Side chain choices in a nanobody designed against an Aquimarina CheY-like domain

The starting design was a 115-residue nanobody (VHH) modelled against CheY, or a CheY-like receiver domain, from Aquimarina. It sat on a surface made mostly of loops, which it reached with all three CDRs and part of its framework. None of these binders was ever made or assayed, so every structure and every effect on binding is a prediction.

Target sequence: MFKSVLLIDDNRCDNFVHRKIIERFQFAKYVYDCRDGQEALDFLNQYKNPDSTVVNPEIIFLDINMPVMNGWEFLEEYNQLKPDLQQQHIIVMLSTSANPTDKFKAKNHPFVLDFMSKPLSKEKLEKIKTVLEYEK

Starting nanobody: QVQLQESGGGLVQPGGSLRLSCAASGSRFLIIRMGWYRQPPGKQREWVATINFKGGTLYADSVKGRFAISRDNAKNTVYLQMNDLKPEDTAVYYCNAHTYKGESWGQGTQVTVSS

Predicted starting complex, target first:
Amino acid sequence: MFKSVLLIDDNRCDNFVHRKIIERFQFAKYVYDCRDGQEALDFLNQYKNPDSTVVNPEIIFLDINMPVMNGWEFLEEYNQLKPDLQQQHIIVMLSTSANPTDKFKAKNHPFVLDFMSKPLSKEKLEKIKTVLEYEK
Amino acid sequence: QVQLQESGGGLVQPGGSLRLSCAASGSRFLIIRMGWYRQPPGKQREWVATINFKGGTLYADSVKGRFAISRDNAKNTVYLQMNDLKPEDTAVYYCNAHTYKGESWGQGTQVTVSS
């Protein structure tokens, strides 16, 4: 079980559903959510405060299609953050569509683990776990 | 418990080059990123460069264009090619590796740039 995950999605229903899926399968102890890219950047800067009770997210589930700051624009801002001010997170991009351009971009992005369609499922969560937790 | 072994430090003249290596062993988890930090004399440790398991790289502004980080996944080894070295690059260089369980640090290797 991961310690914490962050959901970044402007759709409250998707955030709620994904929180429930993550909790049902005991994928993470803490589940945080943000409704836009700026809220997420502010959140990520907060966990570095020694007085903060926020557990640094190990995995970020990032929706691609968001208003104001889409998932790709969020990644541009995220990649400019200094690593000593944050731990680099495992990023999984989420989309409602199998857009081949987005899938190709995610596959070739240096800081993206994977691209997955919404909704998350047991199988998708197990795939992430298998990639990160391999035995010799 | 990731074990990290740095090598390749030394004394070099300004404008010269060095290549640092850091070999990782003992991890049963994916090493999601490896990187280099440095501690100049009398100063705090500062970040230099990072590479993730897919080859993505980030650099501190002070070294961008002069340093190149790379990774050999088969050997679980990261390299820092340091070119056009300047006296301000003098520091102990530390390797760092991160899994989703936490991070590990090497013991450091001294780089001295002096005429």

In CDR1, F29 rested on target E133, and I32 lay against the hydrophobic target residues I90 and L132. Binder L30 touched target V131 and L132 and formed a backbone-to-backbone hydrogen bond with the latter. In CDR2, N52 met target P110, F53 covered target L113, and K54 lay along target K107 while hydrogen bonding to the target backbone at A106 and V112. In CDR3, H98 contacted target Q87, and Y100 spread across target F2, I90, L132 and E133, with a hydrogen bond to E133. Framework W47 leaned on target P83.

Each mutant was built from and compared with the best design at that point, called the parent, beginning with this one.

L30->W was predicted to impair binding and was dropped. The leucine had fitted against target V131 and L132 at the end of a helix, whereas the tryptophan mutant could not be placed reliably. An indole may be too bulky where the two backbones come close enough to hydrogen bond, though there were no dependable new contacts to confirm that.

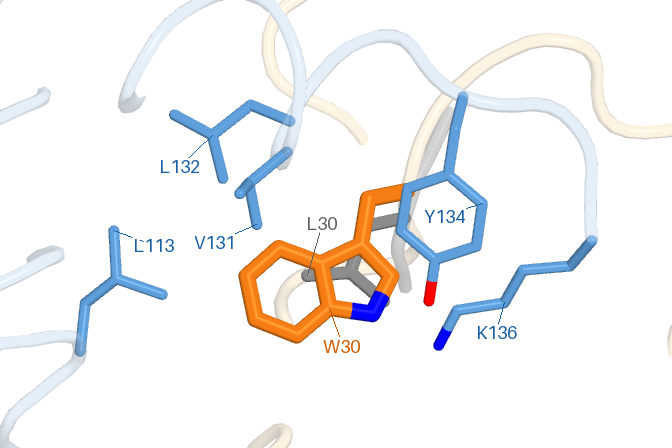
L30->W beside target V131, L132 and Y134, with the old side chain in gray, the new one in orange and target residues in blue. Each close-up shows one of several predicted models, with close polar atoms joined by dashes; the description keeps to bonds found in a majority of the models.

I32->R + R33->L underperformed the parent in silico. Binder I32 had covered target I90 and L132, while R33 had only grazed target Q87 and Q88. The mutant's binding position was uncertain. Putting a charge against a hydrophobic patch was a plausible cost, but it could not be separated from the loss of the neighboring arginine.

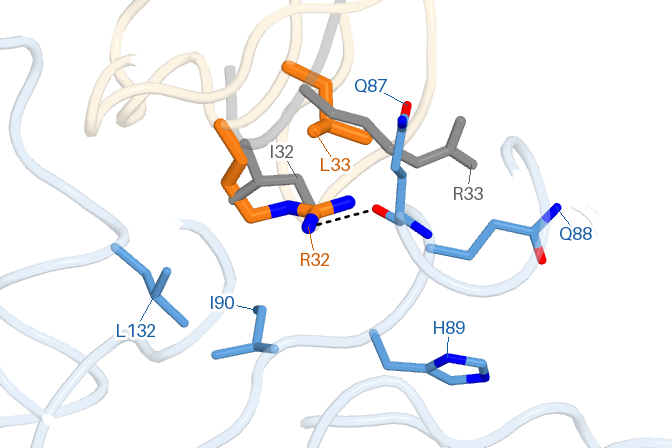
I32->R + R33->L with target Q87, Q88, H89, I90 and L132.

L30->G + T57->S also underperformed in silico, and no trustworthy complex emerged. Glycine removed the side chain that had met target V131 and L132, and it may have loosened the backbone that bonded there. Binder T57 had hardly reached target P110, so serine looked like the milder edit, although neither was tried alone.

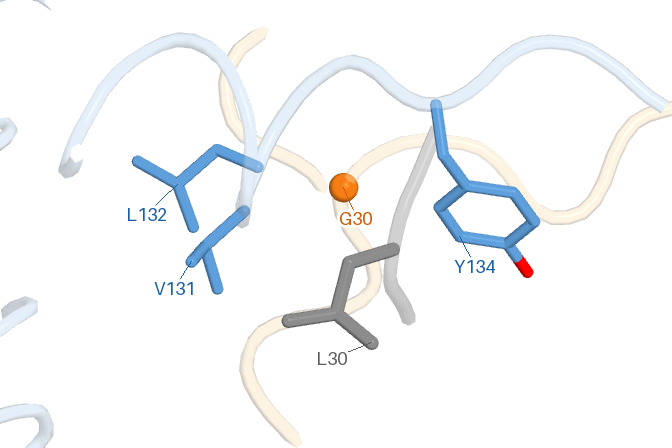
L30->G near target V131, L132 and Y134, with the mutant laid onto the parent's pose.

For L30->F, the prediction was impaired binding. Phenylalanine kept the position hydrophobic, yet the mutant had no well-defined placement. Taken with tryptophan, this suggested that the surface at target V131 and L132 suited a branched aliphatic side chain better than a large flat ring.

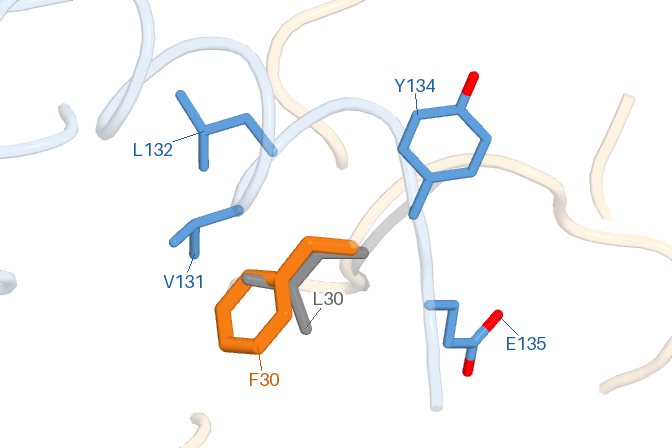
L30->F next to target V131, L132, Y134 and E135.

F53->Y + G56->L was predicted to impair binding. The first edit added a hydroxyl to the ring lying on target L113, and the second put a sizeable side chain where glycine had just brushed target P110. A buried polar group or a crowded CDR2 turn could each have been responsible, but the modelled complex was too uncertain to tell.

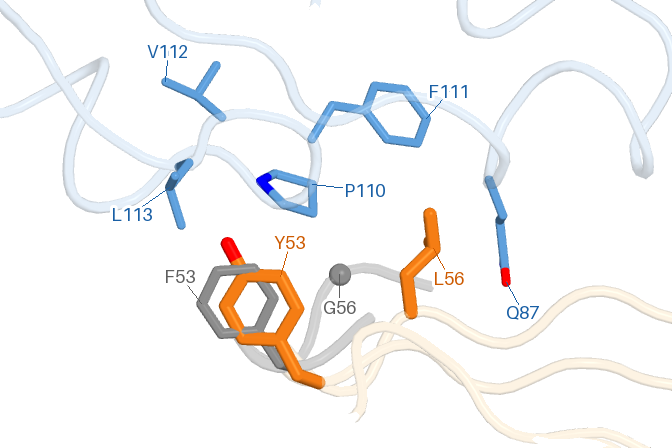
F53->Y + G56->L with target P110, F111, V112 and L113.

L30->F + T57->V underperformed in silico, again without a reliable binding position. Valine made binder position 57, at the fringe of target P110, more hydrophobic without much change in size. That did not rescue the phenylalanine edit, which had already been unfavorable on its own.

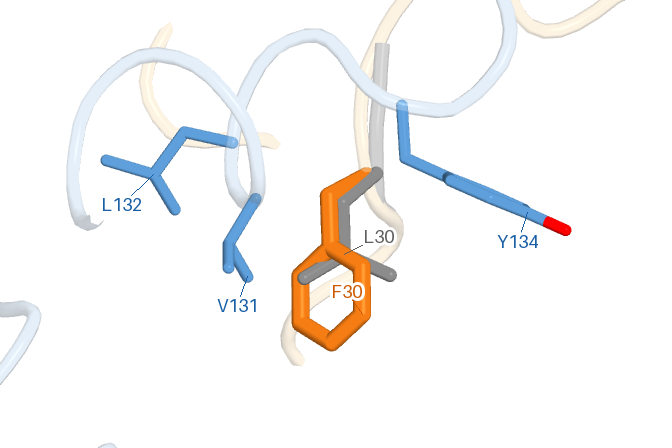
L30->F alongside target V131, L132 and Y134.

With I32->W + K54->V, predicted binding was impaired. Tryptophan brought much more bulk to the position facing target I90 and L132. Valine had neither lysine's reach along target K107 nor its ability to donate side chain hydrogen bonds to the target backbone. Either could have mattered, and the mutant did not settle convincingly enough to show which.

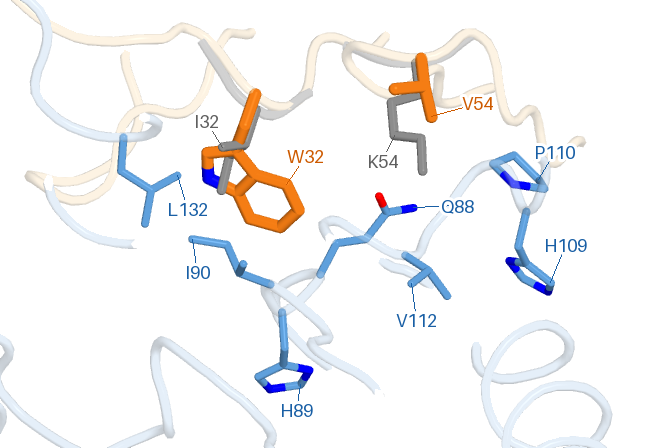
I32->W + K54->V near target I90, P110, V112 and L132, with the mutant laid onto the parent's pose.

R33->Y + Y100->S underperformed in silico, so the starting design remained the parent. A rigid ring replaced the flexible arginine near target Q87 and Q88, and a small polar residue replaced the tyrosine that had spanned target F2, I90, L132 and E133. With no dependable structure for the mutant, the loss could not be assigned to either edit.

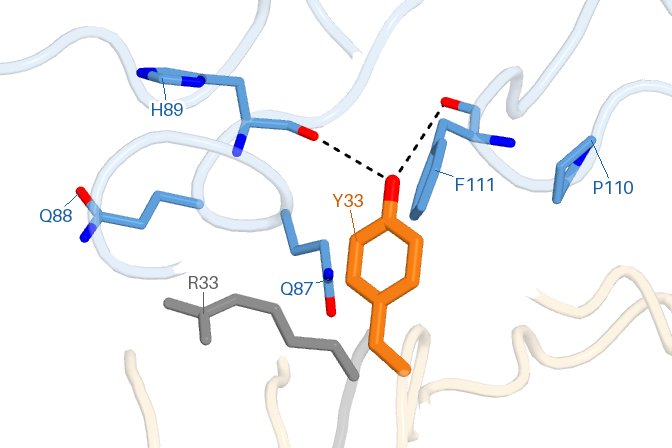
R33->Y among target Q87, Q88, H89, P110 and F111.

K54->H + Y100->L performed about like the parent in silico and was not kept. Histidine hydrogen bonded to the backbone of target L113 in place of lysine's contacts. Leucine still touched target L132 and E133 but gave up target F2, I90 and the hydrogen bond. Elsewhere, binder R28 gained a salt bridge to target E135, binder R33 bonded to the backbone of target H89, and binder H98 met target Q88. The gains and losses may have roughly cancelled.

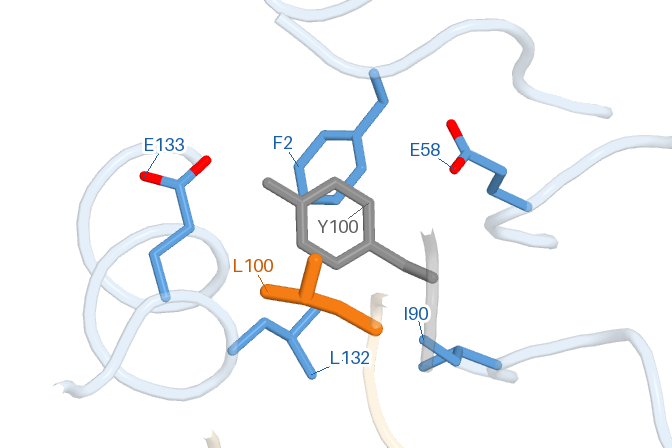
Y100->L with target F2, E58, I90, L132 and E133.

F29->I + L58->F left predicted binding essentially unchanged, and the parent stayed. Isoleucine lost the contact with target E133 and only skimmed target L132, while the new ring at binder position 58 settled on target F111, which leucine had scarcely reached. The nanobody shifted, and its K54 picked up target P110 but lost the hydrogen bond to target A106. This looked like an even trade of contacts.

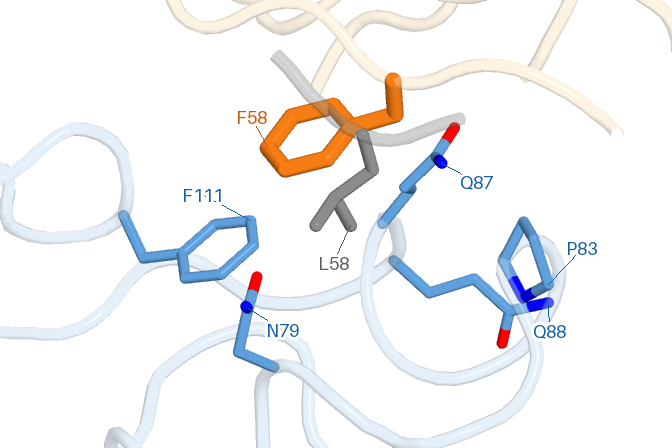
L58->F near target N79, P83, Q87 and F111.

Y100->A was predicted to improve binding, and this mutant became the parent. Of the tyrosine's contacts, alanine kept only target L132. In exchange, binder R33 hydrogen bonded to the backbone of target H89, binder R28 formed a salt bridge with target E135, and binder T50 met target F111. Since this was a single edit, the benefit belonged to position 100. The tyrosine, despite its many contacts, may have kept the rest of the nanobody from seating well. Serine had also been small, but it was polar and had come with the removal of R33.

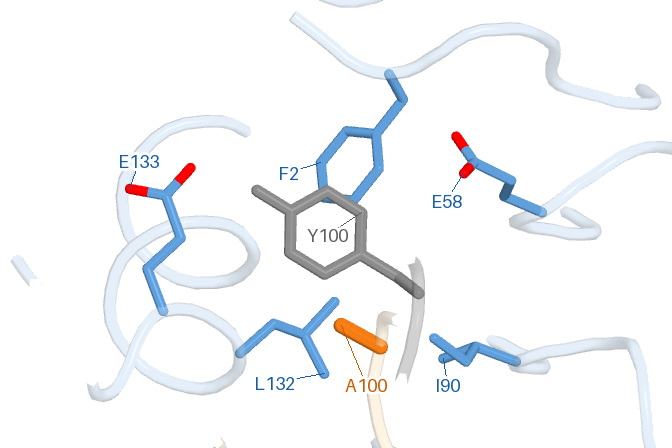
Y100->A facing target F2, E58, I90, L132 and E133.

K54->R + H98->L outperformed that parent in silico by a large margin, and both edits were carried forward. In the parent, binder K54 had come to hydrogen bond with the backbone of target L113, and arginine kept that bond. Binder H98 had bonded to the backbone of target Q87 and touched target Q88 and H89, whereas leucine retained only Q88.

Around these edits, binder R33 gained a hydrogen bond to the backbone of target F111, binder W47 met target N79, and binder E103 met target Q88. The salt bridge from binder R28 disappeared, as did the hydrogen bond and packing between binder Y37 and target Q87. Arginine's broad guanidinium suits exposed backbone carbonyls, and leucine may have let its neighbors rearrange. Still, the contacts at the edited positions did not explain so large a gain, and neither edit could be credited alone.

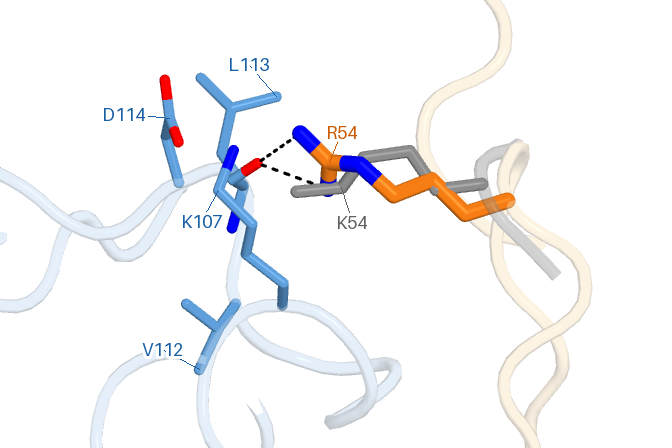
K54->R beside target K107, V112, L113 and D114.

L58->F + A100->L was predicted to impair binding severely and was discarded. Phenylalanine lay on target P110 just as leucine had in this parent. At binder position 100, leucine added target F2 and I90 to the existing contact with L132, so the loss was not explained by missing contacts. Renewed bulk there may have undone the seating that alanine allowed. However, both residues had appeared in neutral pairs in the starting background, so the cost probably depended on context and could have involved either.

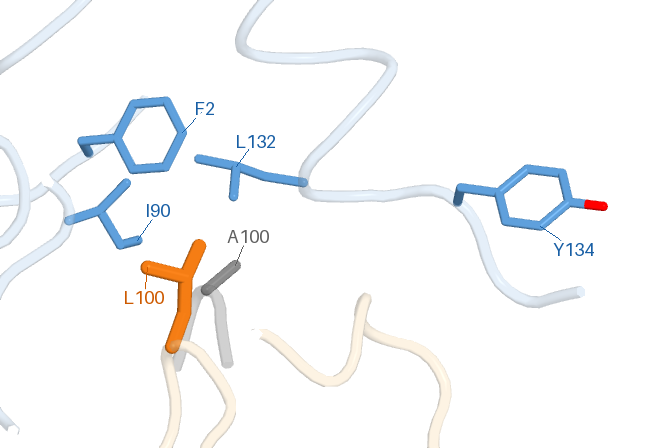
A100->L against target F2, I90, L132 and Y134.

R28->T made no appreciable difference in silico and was not adopted. The arginine, already without its salt bridge, had only brushed target K136, and threonine was similarly marginal near target E133. The position appeared to contribute little in this parent.

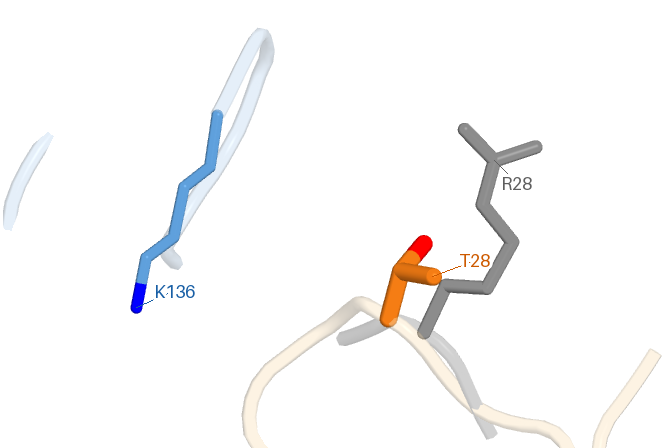
R28->T near target K136.

I32->V + G56->A outperformed the parent in silico and replaced it. The shorter valine stayed on target I90 and touched target L113 instead of L132. Alanine's methyl group rested on target N108 and P110, which glycine had barely approached, and binder N52 gained a hydrogen bond to the backbone of target P110. These small adjustments may have given a closer fit where earlier mutants with much larger residues had fared poorly, although their separate contributions were unknown.

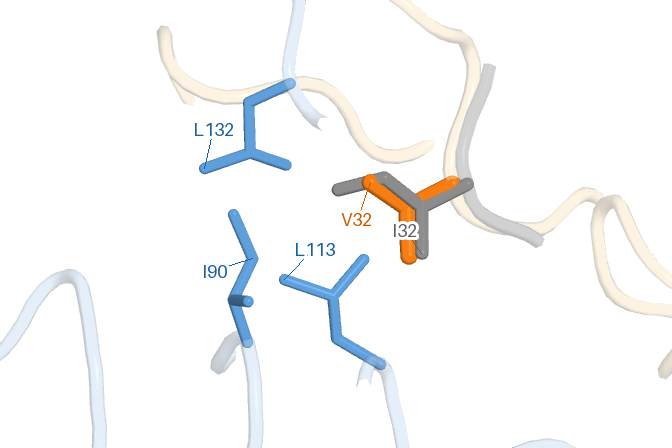
I32->V with target I90, L113 and L132.

F29->L was predicted to leave binding about the same and was not kept. The phenylalanine lay on target Y134 in this parent, and leucine did likewise, suggesting that the contact did not require an aromatic ring.

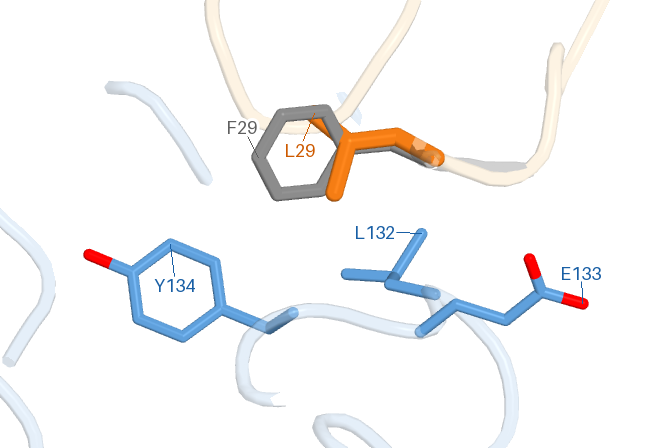
F29->L beside target L132, E133 and Y134.

The best design overall carried I32->V + K54->R + G56->A + H98->L + Y100->A. It far outperformed the starting design in silico, and its interface was predicted with confidence.

Final nanobody: QVQLQESGGGLVQPGGSLRLSCAASGSRFLIVRMGWYRQPPGKQREWVATINFRGATLYADSVKGRFAISRDNAKNTVYLQMNDLKPEDTAVYYCNALTAKGESWGQGTQVTVSS

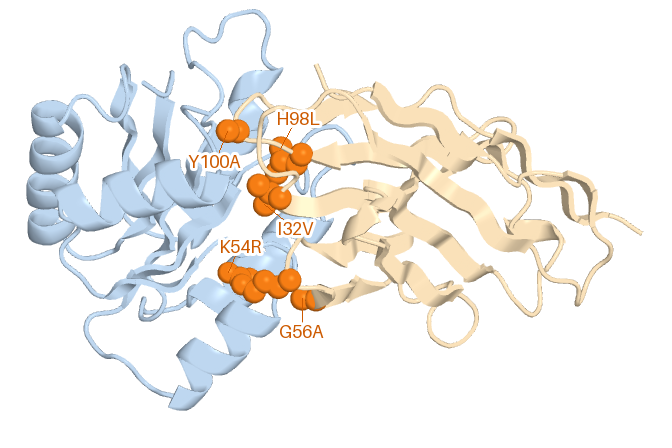
The whole final complex, with the target in pale blue, the binder in pale orange and the side chains that differ from the start as orange spheres.

For this target, the predictions favored modest hydrophobic side chains over the patch formed by its I90, L113, V131 and L132. On the binder, that meant leucine at 30 with its backbone bond to target L132, valine at 32, phenylalanine at 53, leucine at 98 and alanine at 100. They also favored hydrogen bond donors facing the target's exposed loop backbone. Binder R33 reached target Q87, H89 and F111, binder N52 reached target H109 and P110, and binder R54 reached target V112 and L113. Binder A56 and L58 fitted around target P110, while binder Y37, W47 and T50 together covered target N79, P83 and Q87. Binder positions 28 and 29 tolerated the alternatives tried.

The predictions disfavored aromatic residues at binder position 30 and preferred alanine to tyrosine at 100. On the weaker evidence of paired edits, they also argued against glycine at 30, charge or bulk at 32, replacing R33, tyrosine at 53, a large residue at 56, and enlarging 58 and 100 together. Overall, they favored side chains that let the whole interface fit, even when a larger one touched more of the target.